Nanobody design against an archaeal small heat shock protein domain

The target was a small heat shock protein (SHSP) domain-containing protein from the TACK group of archaea, and the sequence used may be just one domain of it.

Target sequence: MVDQIKLSMDIPGVEKKNLELKVSEKTVIVRASAVIGKRNVHYYRRIDLPVEIDPDSVKARLTAGVLEITARIKPRGFREVTVE

Starting nanobody sequence: QVQLVESGGGSVQAGGSLRLSCAASGYTLSIAAMGWFRQAPGKEREGVAALRTRDGSTYYADSVKGRFTVSLDNAKNTVYLQMNSLKPEDTALYYCAASRVWIDDYFGFSQWEYWGQGTQVTVSA

In silico complex, binder last:
């Protein structure tokens, strides 16, 4: 079972100062902008995650126009119960 | 806006092969993933195969692993699905999809922003 989730998104031309990243247990919101040539480019994406995450574990890196986000998946499990 | 156009569907006998194509046009600069989904009558749509456009990483549903291969021609913005050893249970409407987001090891329907109209694949016994 994977205990982390990893996302990537291509946002060419975006500098960190023009990138807003918000997360919750179930959602990642990306808002960004850049100028490519003479065009203004706006990136908006609401990502509904396939699993719940720990928002405090989120790490994000922007390198060469690629936004990479990692987060730990919240532990979920069944507990064995002893029957008396 | 991105437009996706599928082709290559048809009828084939079990054990046969088909190759689906999906050409992407419009604003494709930020497309991070392309993939194939299918829906059989009375069933929920399911992910079949996906590819990250930046490095060609792939993901396959267990039901098609070893039989299907997804590939990308970056110069043509075209993704292909080579379907070998086809079975009657592969009969479905096959959709091409694209996303600005790649998530490792997941087929999350809510991440896929752009969809083609679908191409029918029918596999007879």
């Amino acid at each position: 079972m994977v205990d982390q989730i990893k996302l990537s998104m291509d946002i060419p031309g975006v500098e960190k100062k023009n990138l807003e990243l918000k997360v919750s247990e179930k959602t990642v919101i990306v808002r960004a902008s850049a100028v490519i040539g003479k065009r203004n480019v706006h990136y908006y994406r609401r990502i509904d995650l396939p699993v719940e995450i720990d928002p405090d574990s989120v790490k994000a890196r922007l390198t060469a126009g690629v936004l990479e986000i990692t987060a730990r998946i919240k532990p979920r499990g069944f507990r064995e119960v002893t029957v008396e | 806006q991105v437009q996706l156009v599928e082709s290559g569907g048809g009828s084939v006998q079990a054990g046969g092969s088909l190759r689906l194509s999906c050409a992407a046009s419009g604003y494709t600069l930020s497309i991070a993933a392309m993939g194939w989904f299918r829906q059989a009558p009375g069933k929920e749509r399911e992910g079949v195969a996906a590819l990250r456009t930046r490095d060609g990483s792939t993901y396959y549903a267990d039901s098609v692993k070893g039989r299907f291969t997804v590939s990308l021609d970056n110069a043509k913005n075209t993704v292909y699905l080579q379907m070998n050893s086809l079975k009657p249970e592969d009969t479905a409407l096959y959709y091409c999809a694209a996303s600005r987001v790649w998530i490792d090891d997941y087929f999350g329907f809510s991440q896929w922003e752009y969809w083609g109209q679908g191409t029918q694949v029918t596999v007879s016994a």

The site lay mainly on the target's strands, taking in Ile5 to Asp10, Tyr43 to Asp48 and Val66, with the loop residues Pro50 and Val51 alongside. Numbering is sequential along each chain and follows no antibody scheme. All structures and binding effects described here were computed, and none was measured.

The starting nanobody, the first baseline, bound mostly through CDR3 in the model. Its Trp102 and Asp104 made backbone-to-backbone hydrogen bonds with target Ser8 and Lys6, as neighbouring strands do. Its Val101 lay against target Leu7, Met9 and Ile47, and its Ile103 against target Ile5 and Leu7.

The first variant changed Arg54 to Glu in CDR2, and Tyr106 to Met and Ser110 to Thr in CDR3. It was predicted to be strongly deleterious. Nanobody Arg54 had rested on target Val66, Tyr106 had covered target Ile5, Pro50 and Val51, and Ser110 had hydrogen bonded to target Arg45 and Asp48. The variant could not be placed reliably. A negative charge near target Asp10 and Glu68 may have been unwelcome, but that change was not tested alone.

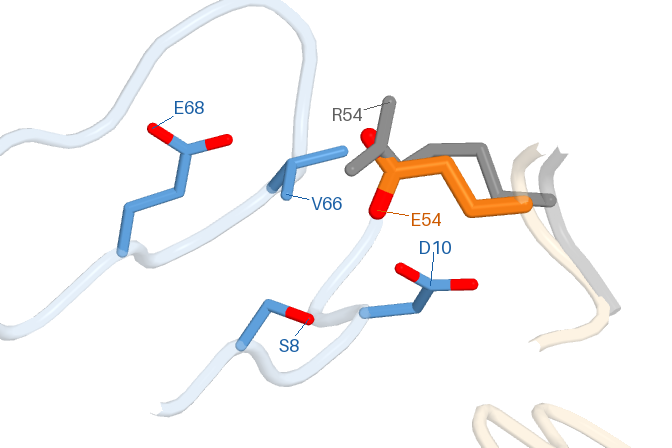
Arg54 to Glu, laid onto the baseline pose near target Ser8, Asp10, Val66 and Glu68, with the old side chain gray, the new one orange and target residues blue. Dashes in these pictures mark polar contacts in a single prediction; the discussion ignores those that don't recur across predictions.

Changing Arg100 to Gln, Trp102 to Asn and Ser110 to Glu, all in CDR3, was expected to hurt badly. Nanobody Arg100 had bonded to the backbone of target Tyr44 while sitting near the like charge of target Arg45. Gln would remove that repulsion, but the variant also shrank a strand-pairing residue and put an acid near target Asp48. With no dependable pose, these effects could not be separated.

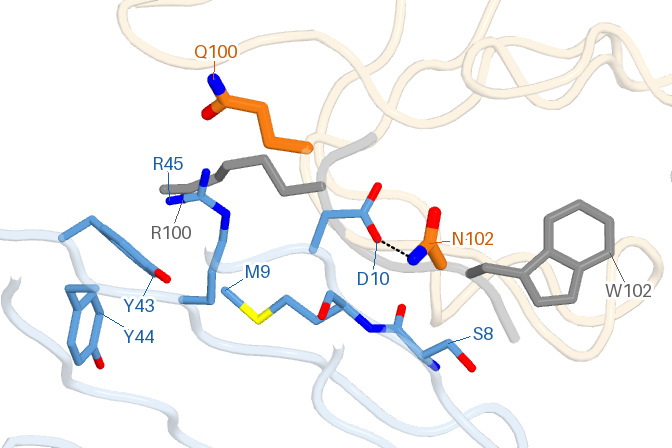
Arg100 to Gln and Trp102 to Asn, with target Ser8 to Asp10 and Tyr43 to Arg45.

Val101 to Pro, Ser110 to Asp and Gln111 to Arg together were also predicted to be highly deleterious. Nanobody Val101 had occupied a hydrophobic patch, and Gln111 had touched target Ile47 and bonded to target Arg45 and Asp48. The new pose was uncertain. Proline restricts the backbone and lacks an amide hydrogen, so it may have distorted the paired stretch of CDR3.

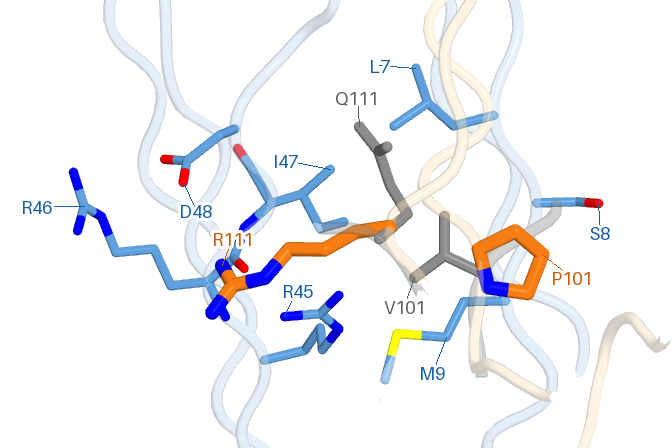
Val101 to Pro and Gln111 to Arg, laid onto the baseline pose near target Leu7, Met9, Arg45, Ile47 and Asp48.

The next variant changed Ala32 to Ser in CDR1 and Arg100 to Trp in CDR3. The pair was expected to help and became the baseline. Ala32 had made no steady contact, whereas Ser32 hydrogen bonded to the backbone of target Asp10. Trp100 lay against target Arg45, replacing a like-charge approach with an aromatic face, a common partner for arginine. These gains apparently outweighed the loss of the bond to target Tyr44 and of two links to target Arg45, a hydrogen bond from nanobody Gln111 and a salt bridge from Glu113. Neither change could be credited alone.

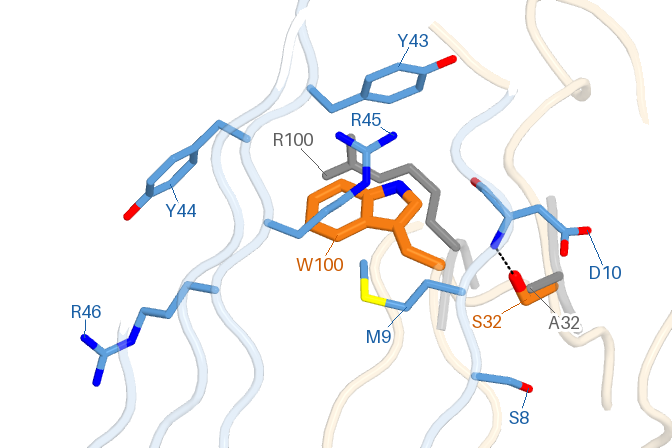
Ala32 to Ser and Arg100 to Trp, with target Ser8 to Asp10 and Tyr43 to Arg46.

Ser32 to His, on its own, was predicted to be roughly neutral, so Ser32 stayed. The larger ring hydrogen bonded to target Ser8 and Asp10 and touched Met9 between them. Meanwhile nanobody Trp100 took over the contact with target Met9 from Val101. The position evidently accepted either polar residue, and the extra contacts brought no clear gain.

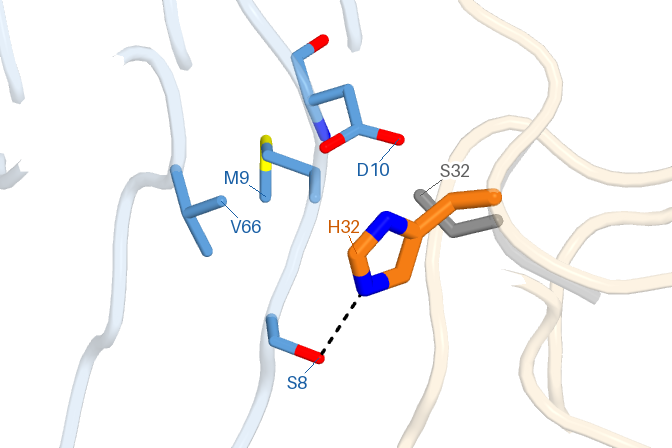
Ser32 to His, with target Ser8, Met9, Asp10 and Val66.

A large penalty came with Tyr106 to Ile and Gln111 to Asn, which were expected to hurt. Ile106 kept none of the tyrosine's steady contacts with target Ile5, Pro50 and Val51. The shorter Asn111 only grazed target Asp48, to whose backbone Gln111 had bonded. Nanobody Arg52 also lost a hydrogen bond to target Ser8. New contacts from Phe109 to target Ile47 and from Ser32 to target Asp10 did not appear to compensate.

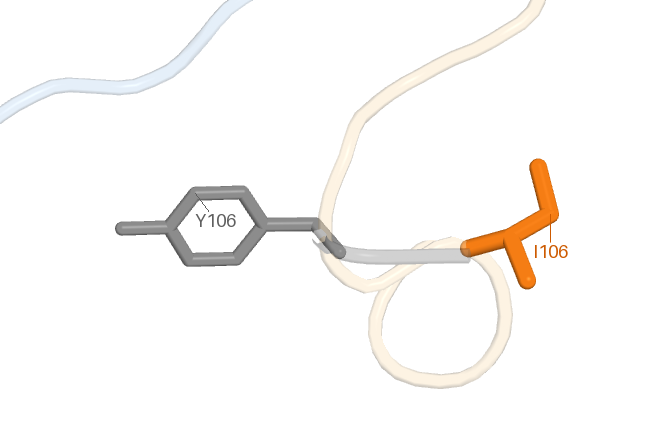
Tyr106 to Ile, with the earlier nanobody laid onto the new pose and no target residue close enough to draw.

Leu29 to Ser, Trp100 to Arg and Trp102 to Phe were predicted to be severely deleterious as a set. In the baseline, CDR1 Leu29 rested on target Pro12 and Trp100 on target Arg45. No trustworthy pose emerged, though the chemistry suggested a lost hydrophobic contact and a renewed charge repulsion. Phe102 could in principle have kept the backbone bond to target Ser8.

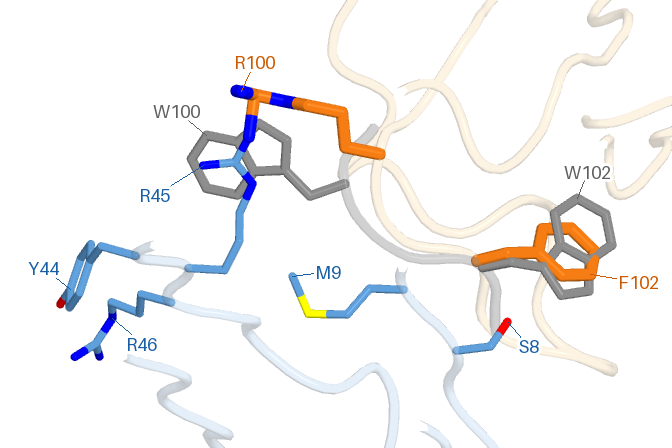
Trp100 to Arg and Trp102 to Phe, with target Ser8, Met9 and Tyr44 to Arg46.

In CDR2, Arg52 to His with Arg54 to Asn was expected to hurt greatly. Nanobody Arg52 had hydrogen bonded to target Ser8, and in this baseline Arg54 formed a salt bridge with target Asp10 as well as touching Val66. The variant had no well-defined placement. Both replacements were shorter and largely uncharged, which probably suited this acidic region less well.

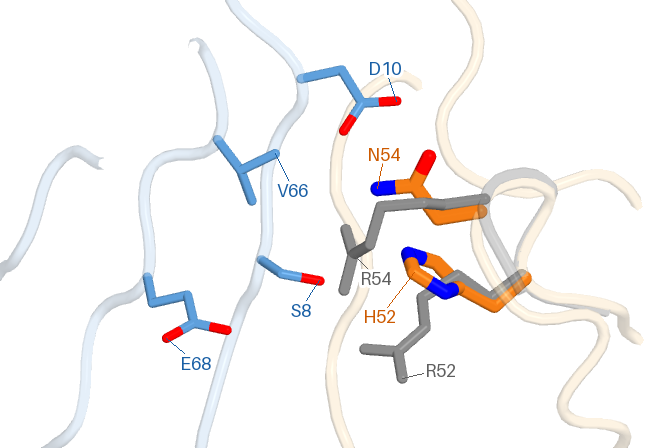
Arg52 to His and Arg54 to Asn, laid onto the baseline pose near target Ser8, Asp10, Val66 and Glu68.

The single change Tyr106 to His was predicted to be beneficial and was carried forward. His106 moved off target Ile5, Pro50 and Val51 to lie against target Val2, and nanobody Phe107 took over all three vacated contacts. The gain may thus have come from a rearranged loop that kept the hydrophobic patch covered while reaching another residue. Phe107 had not stepped in this way in the Ile106 variant.

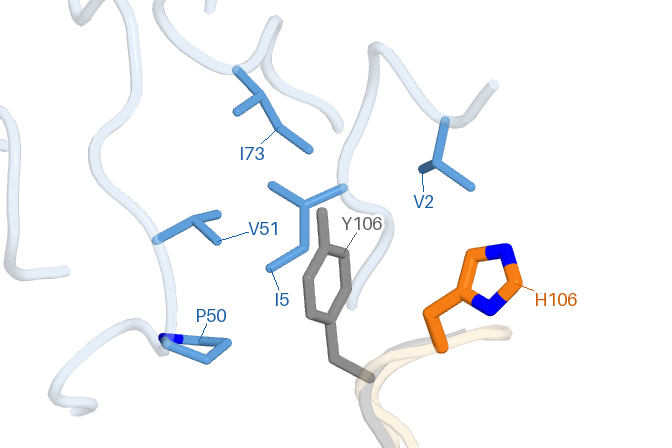
Tyr106 to His, with target Val2, Ile5, Pro50, Val51 and Ile73.

Arg54 to Ile, also tested alone, was predicted to be strongly deleterious. Ile54 still touched target Val66 but could not form the salt bridge with target Asp10. Nanobody Arg52 gained a salt bridge with target Glu68, and Ser110 lost contact with target Pro50. The charge pair with Asp10 seemed to be worth more than hydrophobic contact alone, and a new pair nearby did not replace it.

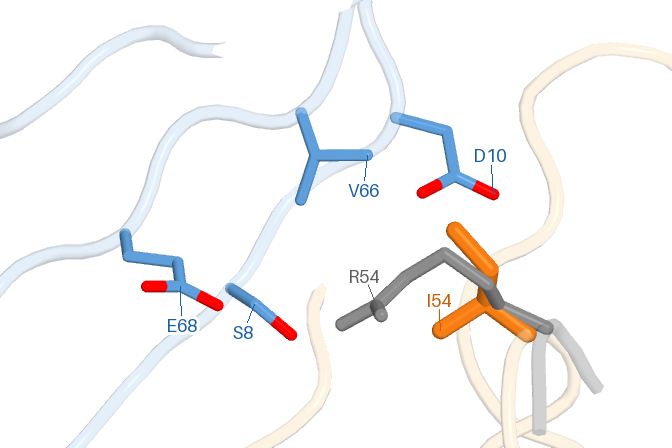
Arg54 to Ile, with target Ser8, Asp10, Val66 and Glu68.

Combining Ser30 to Pro, Arg54 to Phe and Gln111 to Leu was expected to hurt. CDR1 Pro30 settled against target Asp10 and Pro12, which Ser30 had only brushed, but neighbouring Leu29 lost its contact there. Phe54 kept the contact with target Val66 and gave up the salt bridge. Leu111 shifted from target Ile47 and Asp48 to Pro50, losing a hydrogen bond, and Val101 left target Met9. The penalty was smaller than with Ile54 alone, for reasons the contacts did not settle.

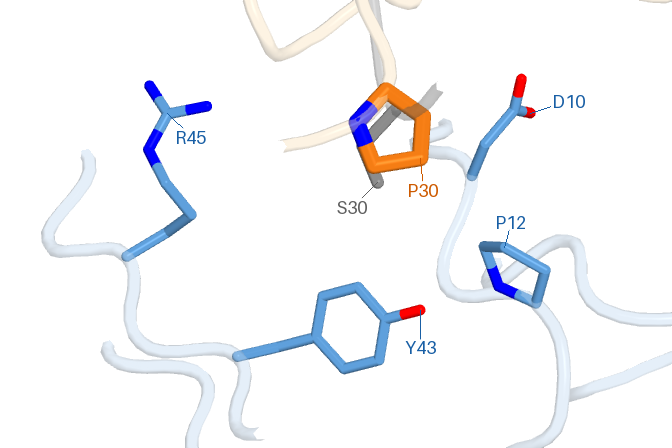
Ser30 to Pro, with target Asp10, Pro12, Tyr43 and Arg45.

Another variant changed Ser32 to Ala, Trp100 to Arg and Ser110 to Gln, and was predicted to be highly deleterious. It removed the hydroxyl that bonded to target Asp10 and the ring that lay on target Arg45, and it enlarged a residue touching target Pro50. The pose was too uncertain to show new contacts.

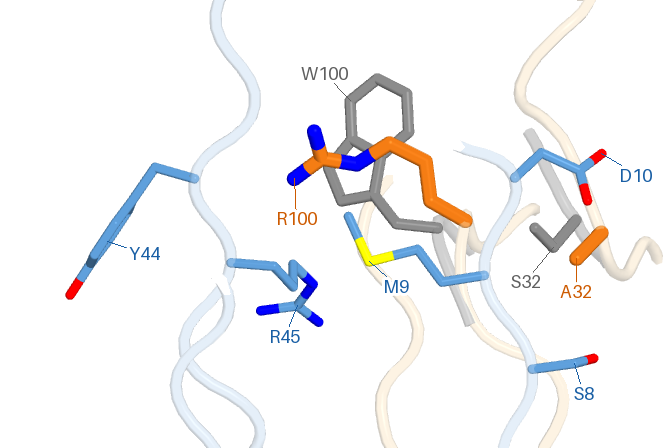
Ser32 to Ala and Trp100 to Arg, with target Ser8 to Asp10, Tyr44 and Arg45.

Ser32 to Ala and Trp100 to Arg, with Ser110 left in place, were still expected to hurt badly. Ala32 hardly reached target Asp10, and Arg100 regained both its bond to target Tyr44 and its like-charge approach to target Arg45. The salt bridge from nanobody Glu113 to that arginine returned without rescuing the design. This supported the value of Ser32 and Trp100 as a pair, now alongside His106.

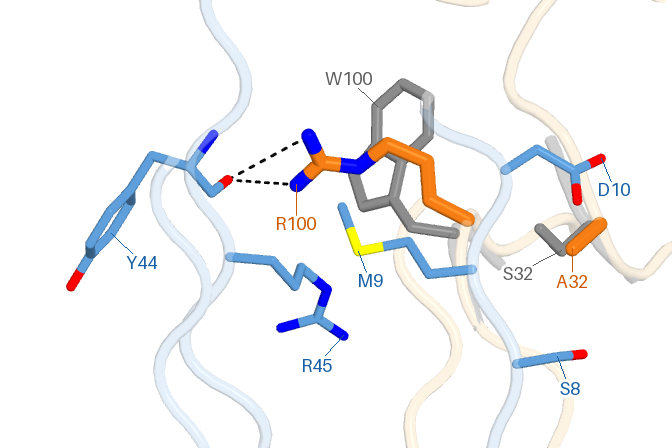
Ser32 to Ala and Trp100 to Arg in the variant retaining Ser110, with target Ser8 to Asp10, Tyr44 and Arg45.

Ser30 to Trp with Ser110 to Tyr was predicted to be deleterious. Trp30 made contact with target Pro12 and Tyr43, but Tyr110 found no steady partner where the serine had touched target Pro50. Nanobody Gln111 also came away from target Ile47. The losses in CDR3 may have outweighed the added contact in CDR1.

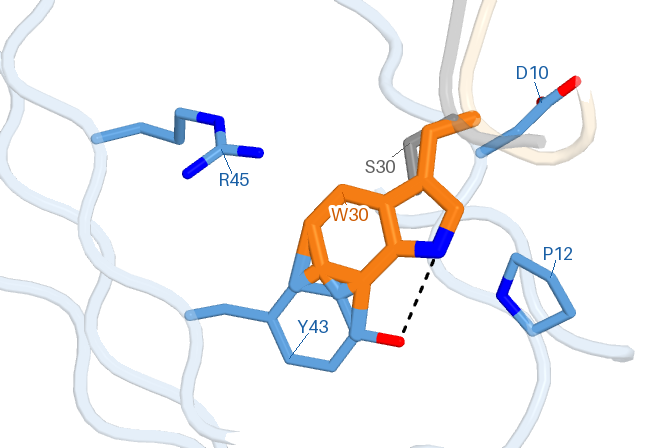
Ser30 to Trp, with target Asp10, Pro12, Tyr43 and Arg45.

Val101 to Pro, Ser110 to Gly and Gln111 to Arg were expected to hurt severely. They replaced residues that touched target Leu7, Met9, Ile47, Asp48 and Pro50, and left no credible pose. Pro101 and Arg111 had now fared poorly with two different residues at 110, which cast suspicion on the pair without separating them.

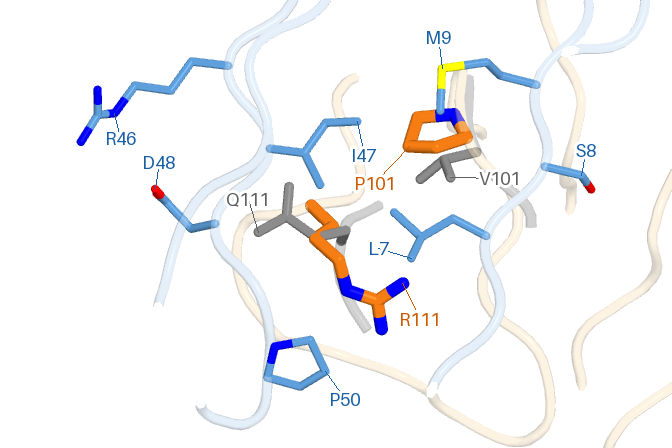
Val101 to Pro and Gln111 to Arg, with target Leu7 to Met9, Arg46 to Asp48 and Pro50.

Asp104 to Trp, Asp105 to Asn and Ser110 to Arg were predicted to be beneficial together, and all three were kept. Trp104 preserved the backbone bond to target Lys6 and extended the side-chain contact from Lys6 across Leu7 and Ser8. Position 105 made no steady contact before or after. Arg110 lay against target Asp48 in place of Pro50, a plausible charge match, although no salt bridge appeared. Nanobody His106 left target Val2 and took over Ile5 and Pro50 from Phe107, while Ile103 also reached Pro50. Broader coverage of the strand was a likely contributor, but no change was isolated.

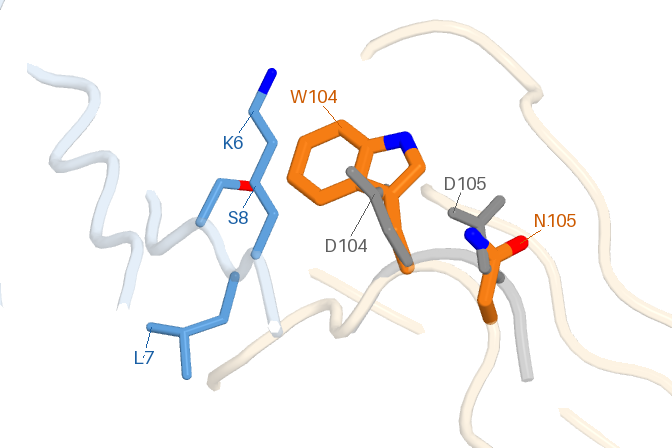
Asp104 to Trp and Asp105 to Asn, with target Lys6, Leu7 and Ser8.

That variant was the best overall, with a confidently modelled interface and a large predicted improvement on the start. It differed from the starting nanobody by Ser32, Trp100, Trp104, Asn105, His106 and Arg110.

Final nanobody sequence: QVQLVESGGGSVQAGGSLRLSCAASGYTLSISAMGWFRQAPGKEREGVAALRTRDGSTYYADSVKGRFTVSLDNAKNTVYLQMNSLKPEDTALYYCAASWVWIWNHFGFRQWEYWGQGTQVTVSA

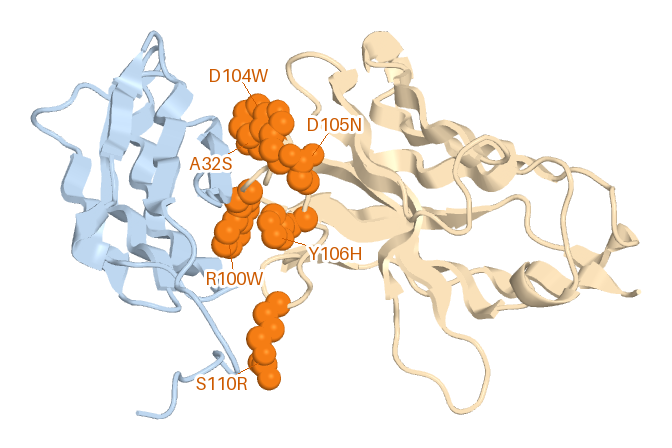
The final complex, with the target pale blue, the nanobody pale orange and the side chains that differ from the start as orange spheres.

The predictions favored a CDR3 that paired its backbone with target Lys6 and Ser8 through positions 104 and 102, with hydrophobic side chains at 101 and 103 covering target Ile5, Leu7, Met9 and Ile47. They favored keeping the patch around target Pro50 covered, with His preferred to Tyr at nanobody 106. Around target Asp10, they favored Arg at nanobody 54, the clearest single requirement, and a hydrogen-bonding residue such as Ser or His at 32. Trp100 against target Arg45, Trp104 along the strand and Arg110 beside target Asp48 were supported only in combinations, while Leu29 and Arg52 supplied contacts with target Pro12 and Ser8.

The predictions argued against removing the positive charge at nanobody 54. With less certainty, because other changes came along, they also disfavored Arg at 100, Pro at 101, Ile at 106 and the replacement of Gln111.